Biochemist: The starting design is an antibody Fv against a DUF4224 domain-containing protein from Solimonas.

Target: MFLTDEEIESLTRKKQHAAQARALDAIGLKYAMRGDGSLVVLHSAVEALLNPDTKRKPKPAIPEPNWDAIR

Starting design: VH: QVQLQESGPGLVKPSETLSVTCTVSGGSVISLYYEWGWIRQPPGKGLEWIGSILGGELTDYNPSLKSRVTISVDTSKNQFSLKLSSVTAADTAVYYCARYPLVWYGGGADEDHDYEEHWGQGTLVTVSS VL: DIQMTQSPSTLSASVGDSVTITCRASQSISSNLAWYQQKPGKAPKLLIYKASNLESGVPSRFSGSGSGTEFTLTISSLQPDDFATYYCQQEHKLPYTFGQGTKLEIK

Modelled complex:
Amino acid sequence: MFLTDEEIESLTRKKQHAAQARALDAIGLKYAMRGDGSLVVLHSAVEALLNPDTKRKPKPAIPEPNWDAIR
Amino acid sequence: QVQLQESGPGLVKPSETLSVTCTVSGGSVISLYYEWGWIRQPPGKGLEWIGSILGGELTDYNPSLKSRVTISVDTSKNQFSLKLSSVTAADTAVYYCARYPLVWYGGGADEDHDYEEHWGQGTLVTVSS
Amino acid sequence: DIQMTQSPSTLSASVGDSVTITCRASQSISSNLAWYQQKPGKAPKLLIYKASNLESGVPSRFSGSGSGTEFTLTISSLQPDDFATYYCQQEHKLPYTFGQGTKLEIK
Repeated sequence: MFLTDEEIESLTRKKQHAAQARALDAIGLKYAMRGDGSLVVLHSAVEALLNPDTKRKPKPAIPEPNWDAIR
Repeated sequence: QVQLQESGPGLVKPSETLSVTCTVSGGSVISLYYEWGWIRQPPGKGLEWIGSILGGELTDYNPSLKSRVTISVDTSKNQFSLKLSSVTAADTAVYYCARYPLVWYGGGADEDHDYEEHWGQGTLVTVSS
Repeated sequence: DIQMTQSPSTLSASVGDSVTITCRASQSISSNLAWYQQKPGKAPKLLIYKASNLESGVPSRFSGSGSGTEFTLTISSLQPDDFATYYCQQEHKLPYTFGQGTKLEIK
């Protein structure tokens, strides 16, 4: 269901959680942050990114993460 | 509206396993918008975070308890449970379950969800001979 | 573990007063601090998250401030309903440790 820490590092080419989050944001992948600063990424989100034929209605904007609070 | 209700044994003998279950109504225990956690409070004392579970799969545990604790989900009953092994009198506490909102970023459109934190009422578990 | 130290341990005040409770972290937690209110026999109730953000339904007389290692909860115009114990919790690094609590007693 979830990408492993190693898979996220491979996908983003980054080791630091803040850099990983910025990389995921830049490629348009959804992610969440856990309390230890590690990221949660779904395998289905990677698959959906690779299937460009479906667009979803935009949700109202969510404020950007506080990048300085990410470890 | 989501509601959380703990149920537990009331009394557990030393060296045995303490088990508490949180029944969730008004929402799914495997929802990816929430982490599900356990917190305890010895009578008259402060609060201790025990651990959490996300999506029935990803767990985090307090390192001080990690060797003795397991958090798991029963999807069919919409419940999540705490098991704490090898208990002593120091494990006597009110045990609370809680739902924490998980914030998702990126990816364009997303579903609205409730961003409020919710707690159960707590259940006392006493460890005594 | 990040240790959270609250002061004072007990605070007495009158209805209408403004009071301040302090929480100190043993290392920087950025702004990753929550404040909880707990009344006897009840579960804790989240008041403030990320140091300064009011949880839904919490009266605006509650406010939080701080970053790094020092944080404050301020209750202006104290009401009888505010008689409770208050806890801070850091949410920066596992385990998410709580302060020891501050009991607010109304004179």

How does it sit?

Structural biologist: Mostly through the heavy chain, with residues numbered sequentially along each chain. Heavy CDR-H3 lies along target Lys30 to Met33, while CDR-H1 and CDR-H2 cover target Phe2, Val40 and Leu42. Light CDR-L3 meets target Gly35 and Asp36. All structures and outcomes here are computed, with no affinity measured.

Biochemist: What does heavy Asp60 to Phe do?

Structural biologist: Asp60, in CDR-H2, forms a salt bridge with target Arg34, though it lies near the like-charged target Asp36. The mutation is predicted to weaken binding, and no reliable pose emerges. The bridge is probably worth more than any relief from repulsion.

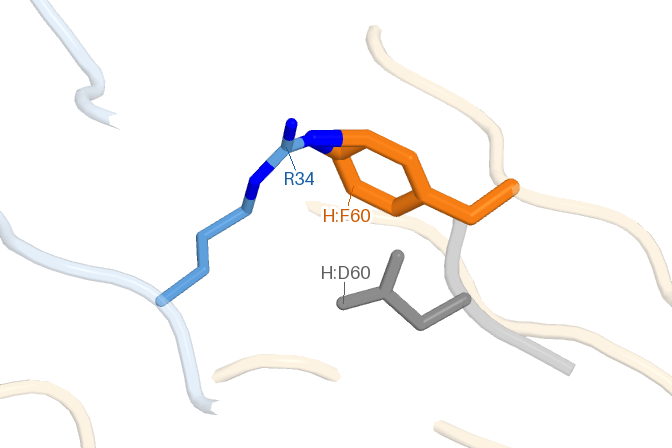
Heavy Asp60 to Phe beside target Arg34, with the old side chain gray, the new one orange and the target blue. Each close-up shows one of several predicted models, with close polar atoms joined by dashes; the discussion ignores those that don't recur across predictions.

Biochemist: And heavy Tyr105 to Phe?

Structural biologist: This CDR-H3 tyrosine makes a backbone-to-backbone hydrogen bond with target Tyr31 and rests against target Tyr31, Met33 and Pro65. Predicted affinity is essentially unchanged, so Tyr stays. In a shifted pose, Phe keeps only the bond and packing with Tyr31, suggesting the hydroxyl is dispensable.

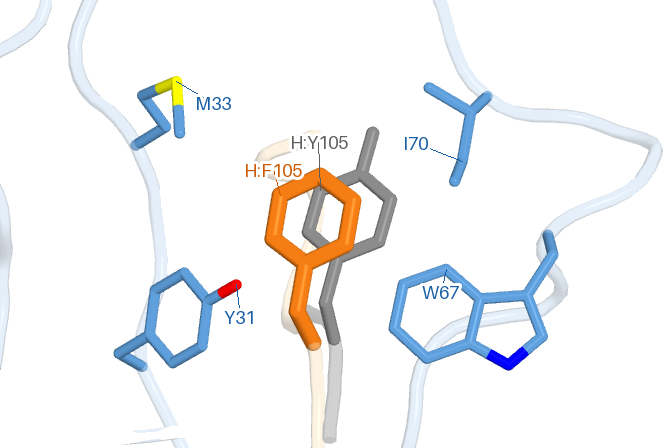
Heavy Tyr105 to Phe, overlaid near target Tyr31 and Met33.

Biochemist: What about heavy Glu111 to Gln?

Structural biologist: Glu111, also in CDR-H3, has no lasting contact with the target. The variant is predicted to bind about as well and is set aside. The pose moves and Gln meets target Pro63, apparently for little gain.

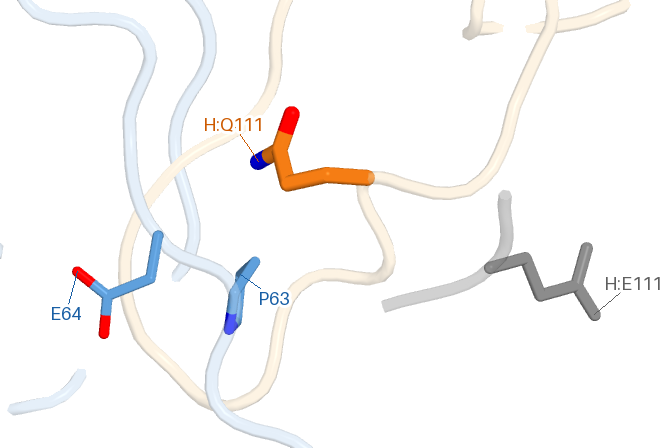
Heavy Glu111 to Gln, overlaid near target Pro63 and Glu64.

Biochemist: Suppose one step combines heavy Leu58 to Phe and heavy Tyr105 to Asn.

Structural biologist: Leu58, in CDR-H2, nestles against target Phe2 and Val40, while Tyr105 lies on target Tyr31, Met33 and Pro65. This is a far poorer predicted binder, with no dependable pose. Phe may crowd the hydrophobic patch, or Asn may miss the ring's packing; their effects cannot be separated.

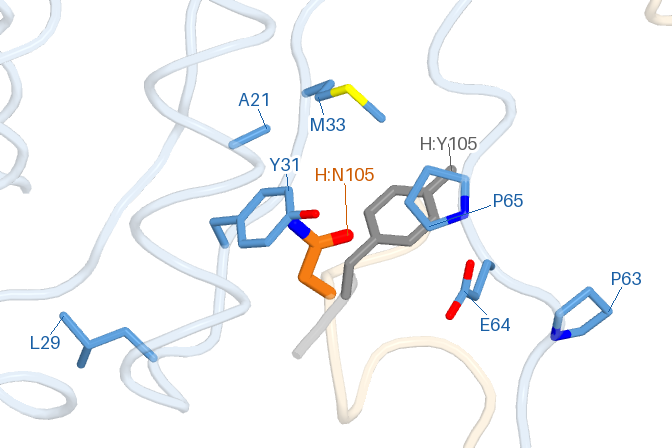
Heavy Tyr105 to Asn, overlaid near target Tyr31, Met33 and Pro65.

Biochemist: How about heavy Gly106 to Ser with heavy Glu116 to Lys?

Structural biologist: Both are in CDR-H3. Gly106 only grazes target Asp25, Leu29, Lys30 and Tyr31, and Glu116 makes no regular contact. Predicted affinity increases, making this the running best. Ser settles against target Asp25 and Tyr31, while Lys still has no steady partner. Ser may fill a small gap, but the charge reversal could also contribute.

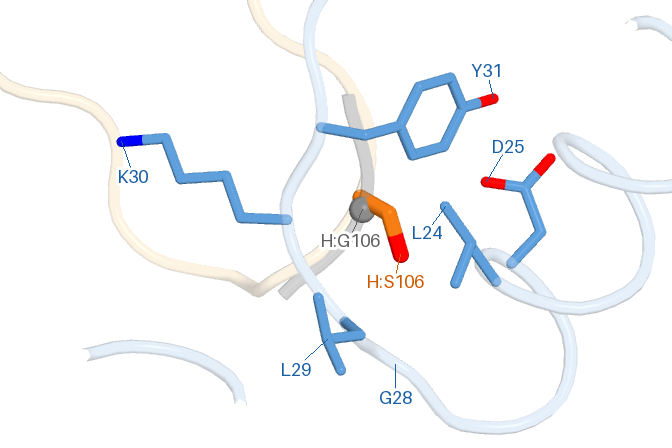
Heavy Gly106 to Ser among target Asp25, Leu29, Lys30 and Tyr31.

Biochemist: From there, heavy Gly108 to Pro?

Structural biologist: Gly108, in CDR-H3, has no stable hold on the target. The mutation is predicted to strengthen binding and joins the running best. The Pro108 backbone hydrogen-bonds to target Lys30, and heavy Ser106 gains a hydrogen bond to target Asp25. Proline restricts the backbone, plausibly holding the loop in a shape that suits both.

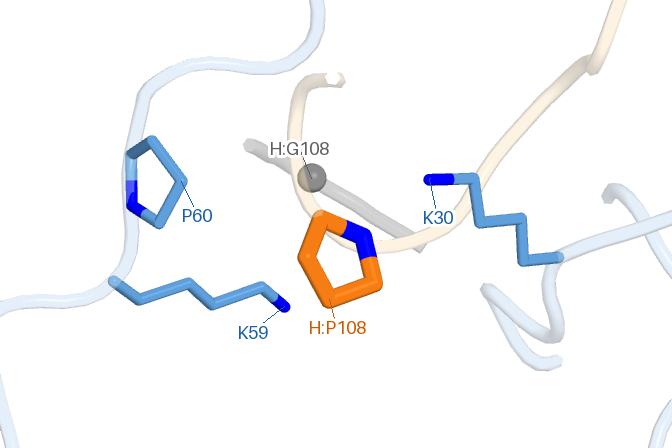
Heavy Gly108 to Pro, overlaid near target Lys30, Lys59 and Pro60.

Biochemist: What happens with heavy Leu32 to Ile?

Structural biologist: In the running best, this CDR-H1 leucine touches target Met1, Phe2 and Leu42. Ile gives a better predicted binder and is carried forward. It keeps Phe2 and Leu42 but loses Met1, so the contacts don't explain the gain. Its branching nearer the backbone may simply fit better.

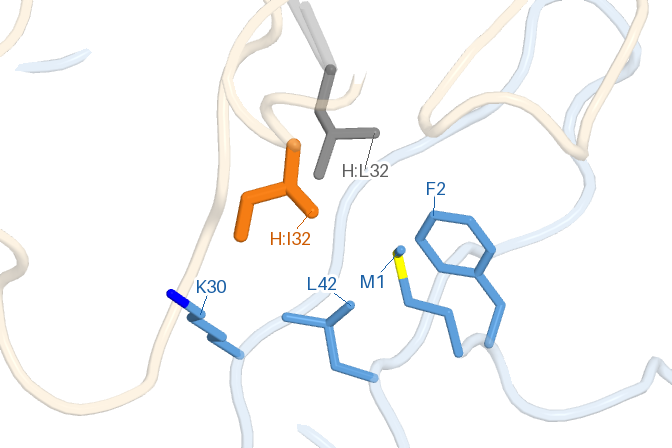
Heavy Leu32 to Ile beside target Met1, Phe2 and Leu42.

Biochemist: And heavy Trp104 to Leu?

Structural biologist: Trp104 reaches from CDR-H3 across target Lys30, Tyr31, Ala32, Val40 and Leu42. Predicted affinity decreases sharply. Leu retains only Ala32, and the pose changes. Heavy Glu57 also loses target Phe2, heavy Leu58 loses target Val40, and heavy Thr59 loses its backbone hydrogen bond to target Arg34. The broad indole seems to seat CDR-H2 as well as its own loop.

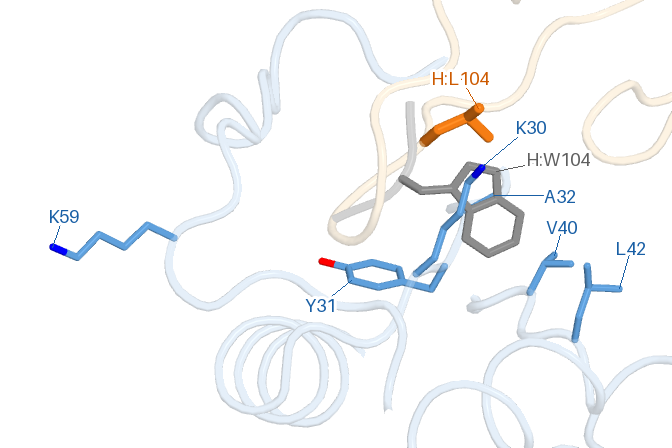
Heavy Trp104 to Leu amid target Lys30, Tyr31, Ala32, Val40 and Leu42.

Biochemist: What of heavy Leu58 to Tyr together with heavy Tyr105 to Ser?

Structural biologist: Leu58 sits on target Phe2 and Val40; Tyr105 has its backbone bond to target Tyr31 and packs against Tyr31 and Pro65. The pair is predicted to bind much worse, and its placement is uncertain. Again an aromatic at 58 accompanies a small polar residue at 105, so either or both could be responsible.

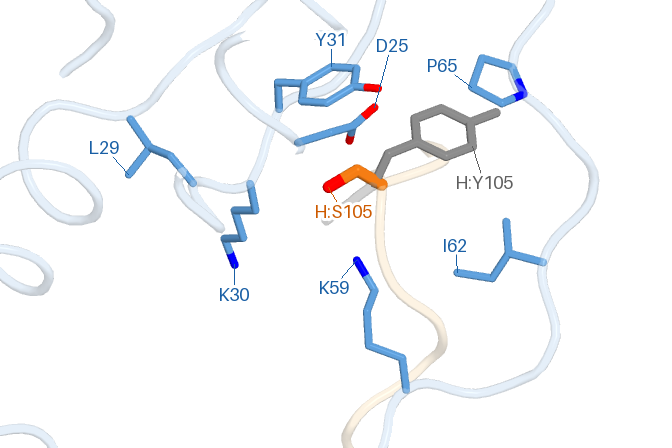
Heavy Tyr105 to Ser, overlaid near target Tyr31 and Pro65.

Biochemist: On the light chain, what does Leu94 to Val do?

Structural biologist: Leu94, in CDR-L3, leans on target Gly35. Predicted binding hardly changes, and Leu stays. As the pose adjusts, Val keeps that contact and adds a hydrogen bond between their backbones. Light Tyr96 also meets Gly35, and heavy Tyr105 meets target Met33. Either aliphatic side chain seems adequate here.

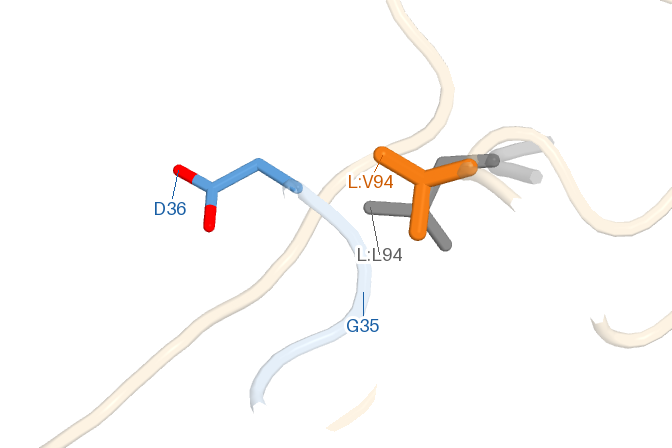
Light Leu94 to Val beside target Gly35 and Asp36.

Biochemist: How does heavy Val103 to Glu fare?

Structural biologist: Val103, in CDR-H3, just brushes target Tyr31 and Ala32. Predicted affinity holds about level, so the running best stands. Glu makes the same faint contacts, while heavy Tyr105 picks up target Met33, Ile62 and Pro63. The charge is probably tolerated because this side chain is so little involved.

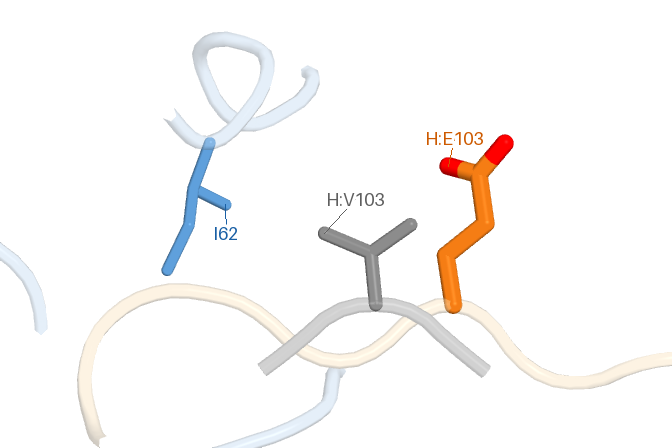
Heavy Val103 to Glu near target Ile62.

Biochemist: And heavy Val103 to Leu with heavy Tyr115 to Val?

Structural biologist: Val103 skims target Tyr31 and Ala32, and Tyr115, later in CDR-H3, has no consistent target contact. Together the mutations are predicted to weaken binding severely, leaving no trustworthy pose. Direct contacts don't account for this. Tyr115 might support the loop's shape, though Leu103 cannot be ruled out.

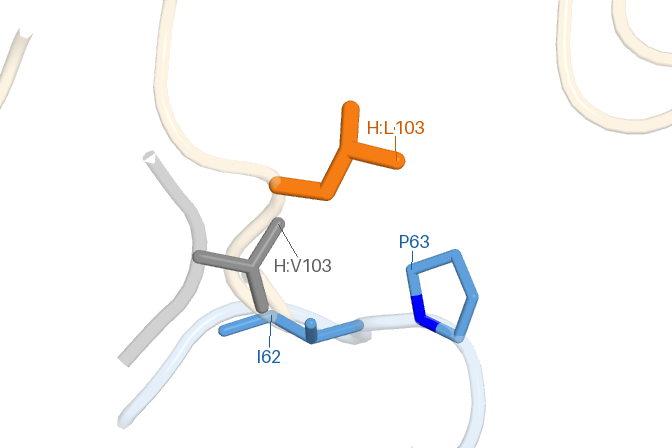
Heavy Val103 to Leu, overlaid near target Ile62 and Pro63.

Biochemist: What about heavy Asp110 to Pro plus heavy Tyr115 to Phe?

Structural biologist: Asp110, in CDR-H3, forms a salt bridge with target Lys30, whereas Tyr115 has no steady partner on the target. The result is a poorer predicted binder. The pose shifts, and neither new residue keeps a target contact. The lost bridge is a likely cause, but proline's rigidity or the missing hydroxyl may matter too.

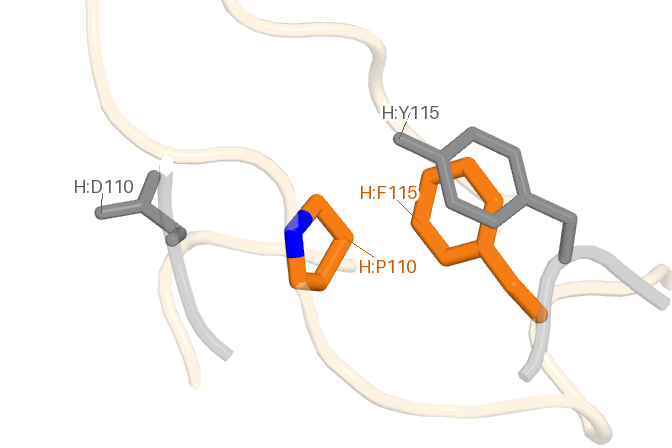
Heavy Asp110 to Pro and heavy Tyr115 to Phe, overlaid, with no target residue close enough to draw.

Biochemist: And light Glu91 to Gln?

Structural biologist: Glu91, in CDR-L3, makes no persistent contact. The variant is predicted to bind much the same and is not kept. Gln and light Tyr96 both reach target Arg71, the C-terminal residue, which may be too mobile to offer much.

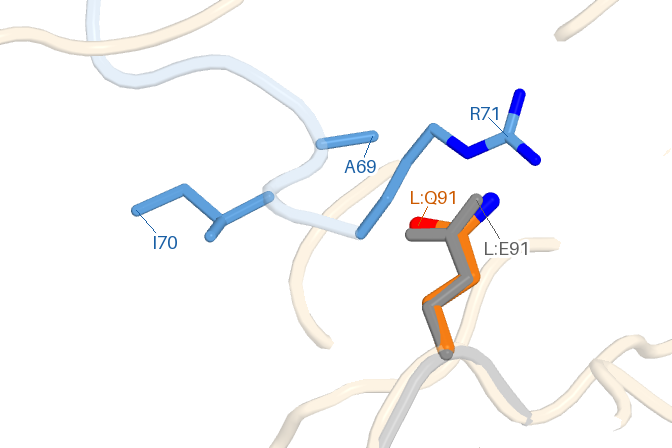
Light Glu91 to Gln, overlaid near target Ala69, Ile70 and Arg71.

Biochemist: What does heavy Trp104 to Met do?

Structural biologist: It replaces the ring spanning target Lys30 to Ala32, Val40 and Leu42. The variant is predicted to bind far worse and has no convincing pose. With Leu faring similarly, hydrophobicity alone seems insufficient; the site probably needs the indole's size and flatness.

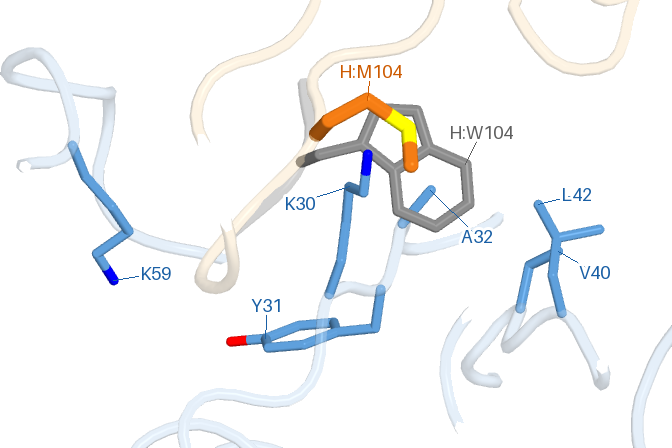
Heavy Trp104 to Met amid target Lys30, Tyr31, Ala32, Val40 and Leu42.

Biochemist: Which design is best overall?

Structural biologist: The one carrying heavy Leu32 to Ile, Gly106 to Ser, Gly108 to Pro and Glu116 to Lys. It is a far better predicted binder than the start, with a confidently modelled interface.

Final design: VH: QVQLQESGPGLVKPSETLSVTCTVSGGSVISIYYEWGWIRQPPGKGLEWIGSILGGELTDYNPSLKSRVTISVDTSKNQFSLKLSSVTAADTAVYYCARYPLVWYSGPADEDHDYKEHWGQGTLVTVSS VL: DIQMTQSPSTLSASVGDSVTITCRASQSISSNLAWYQQKPGKAPKLLIYKASNLESGVPSRFSGSGSGTEFTLTISSLQPDDFATYYCQQEHKLPYTFGQGTKLEIK

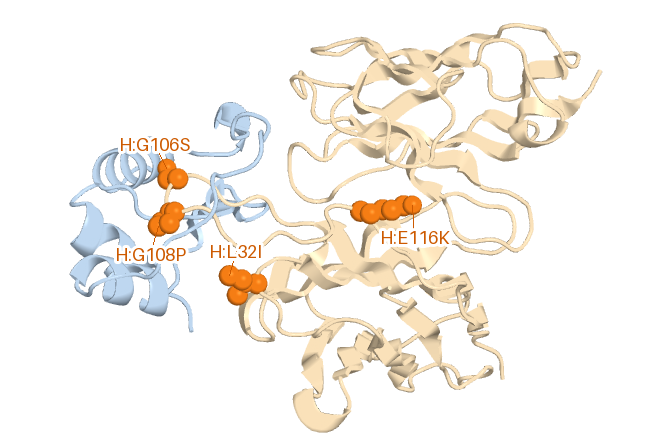
The whole final complex, target pale blue and binder pale orange, with side chains that differ from the start as orange spheres.

Biochemist: So what does this target want from a binder?

Structural biologist: The predictions favor tryptophan at heavy 104, covering target Lys30 to Ala32, Val40 and Leu42. Around it they favor aliphatic packing, with heavy Ile32 on target Phe2 and Leu42 and heavy Leu58 on target Phe2 and Val40. Heavy 105 can be Tyr or Phe against target Tyr31. Heavy Asp60 and Asp110 suit target Arg34 and Lys30, while heavy Pro108 appears to help heavy Ser106 bond to target Asp25.

They argue against shrinking heavy Trp104 or giving up either salt bridge, although the Asp110 evidence comes from a paired mutation. Also avoid combining an aromatic at heavy 58 with a small polar residue at heavy 105, or heavy Leu103 with Val115. Extra contacts with the target's C-terminal stretch bring no clear predicted gain on their own.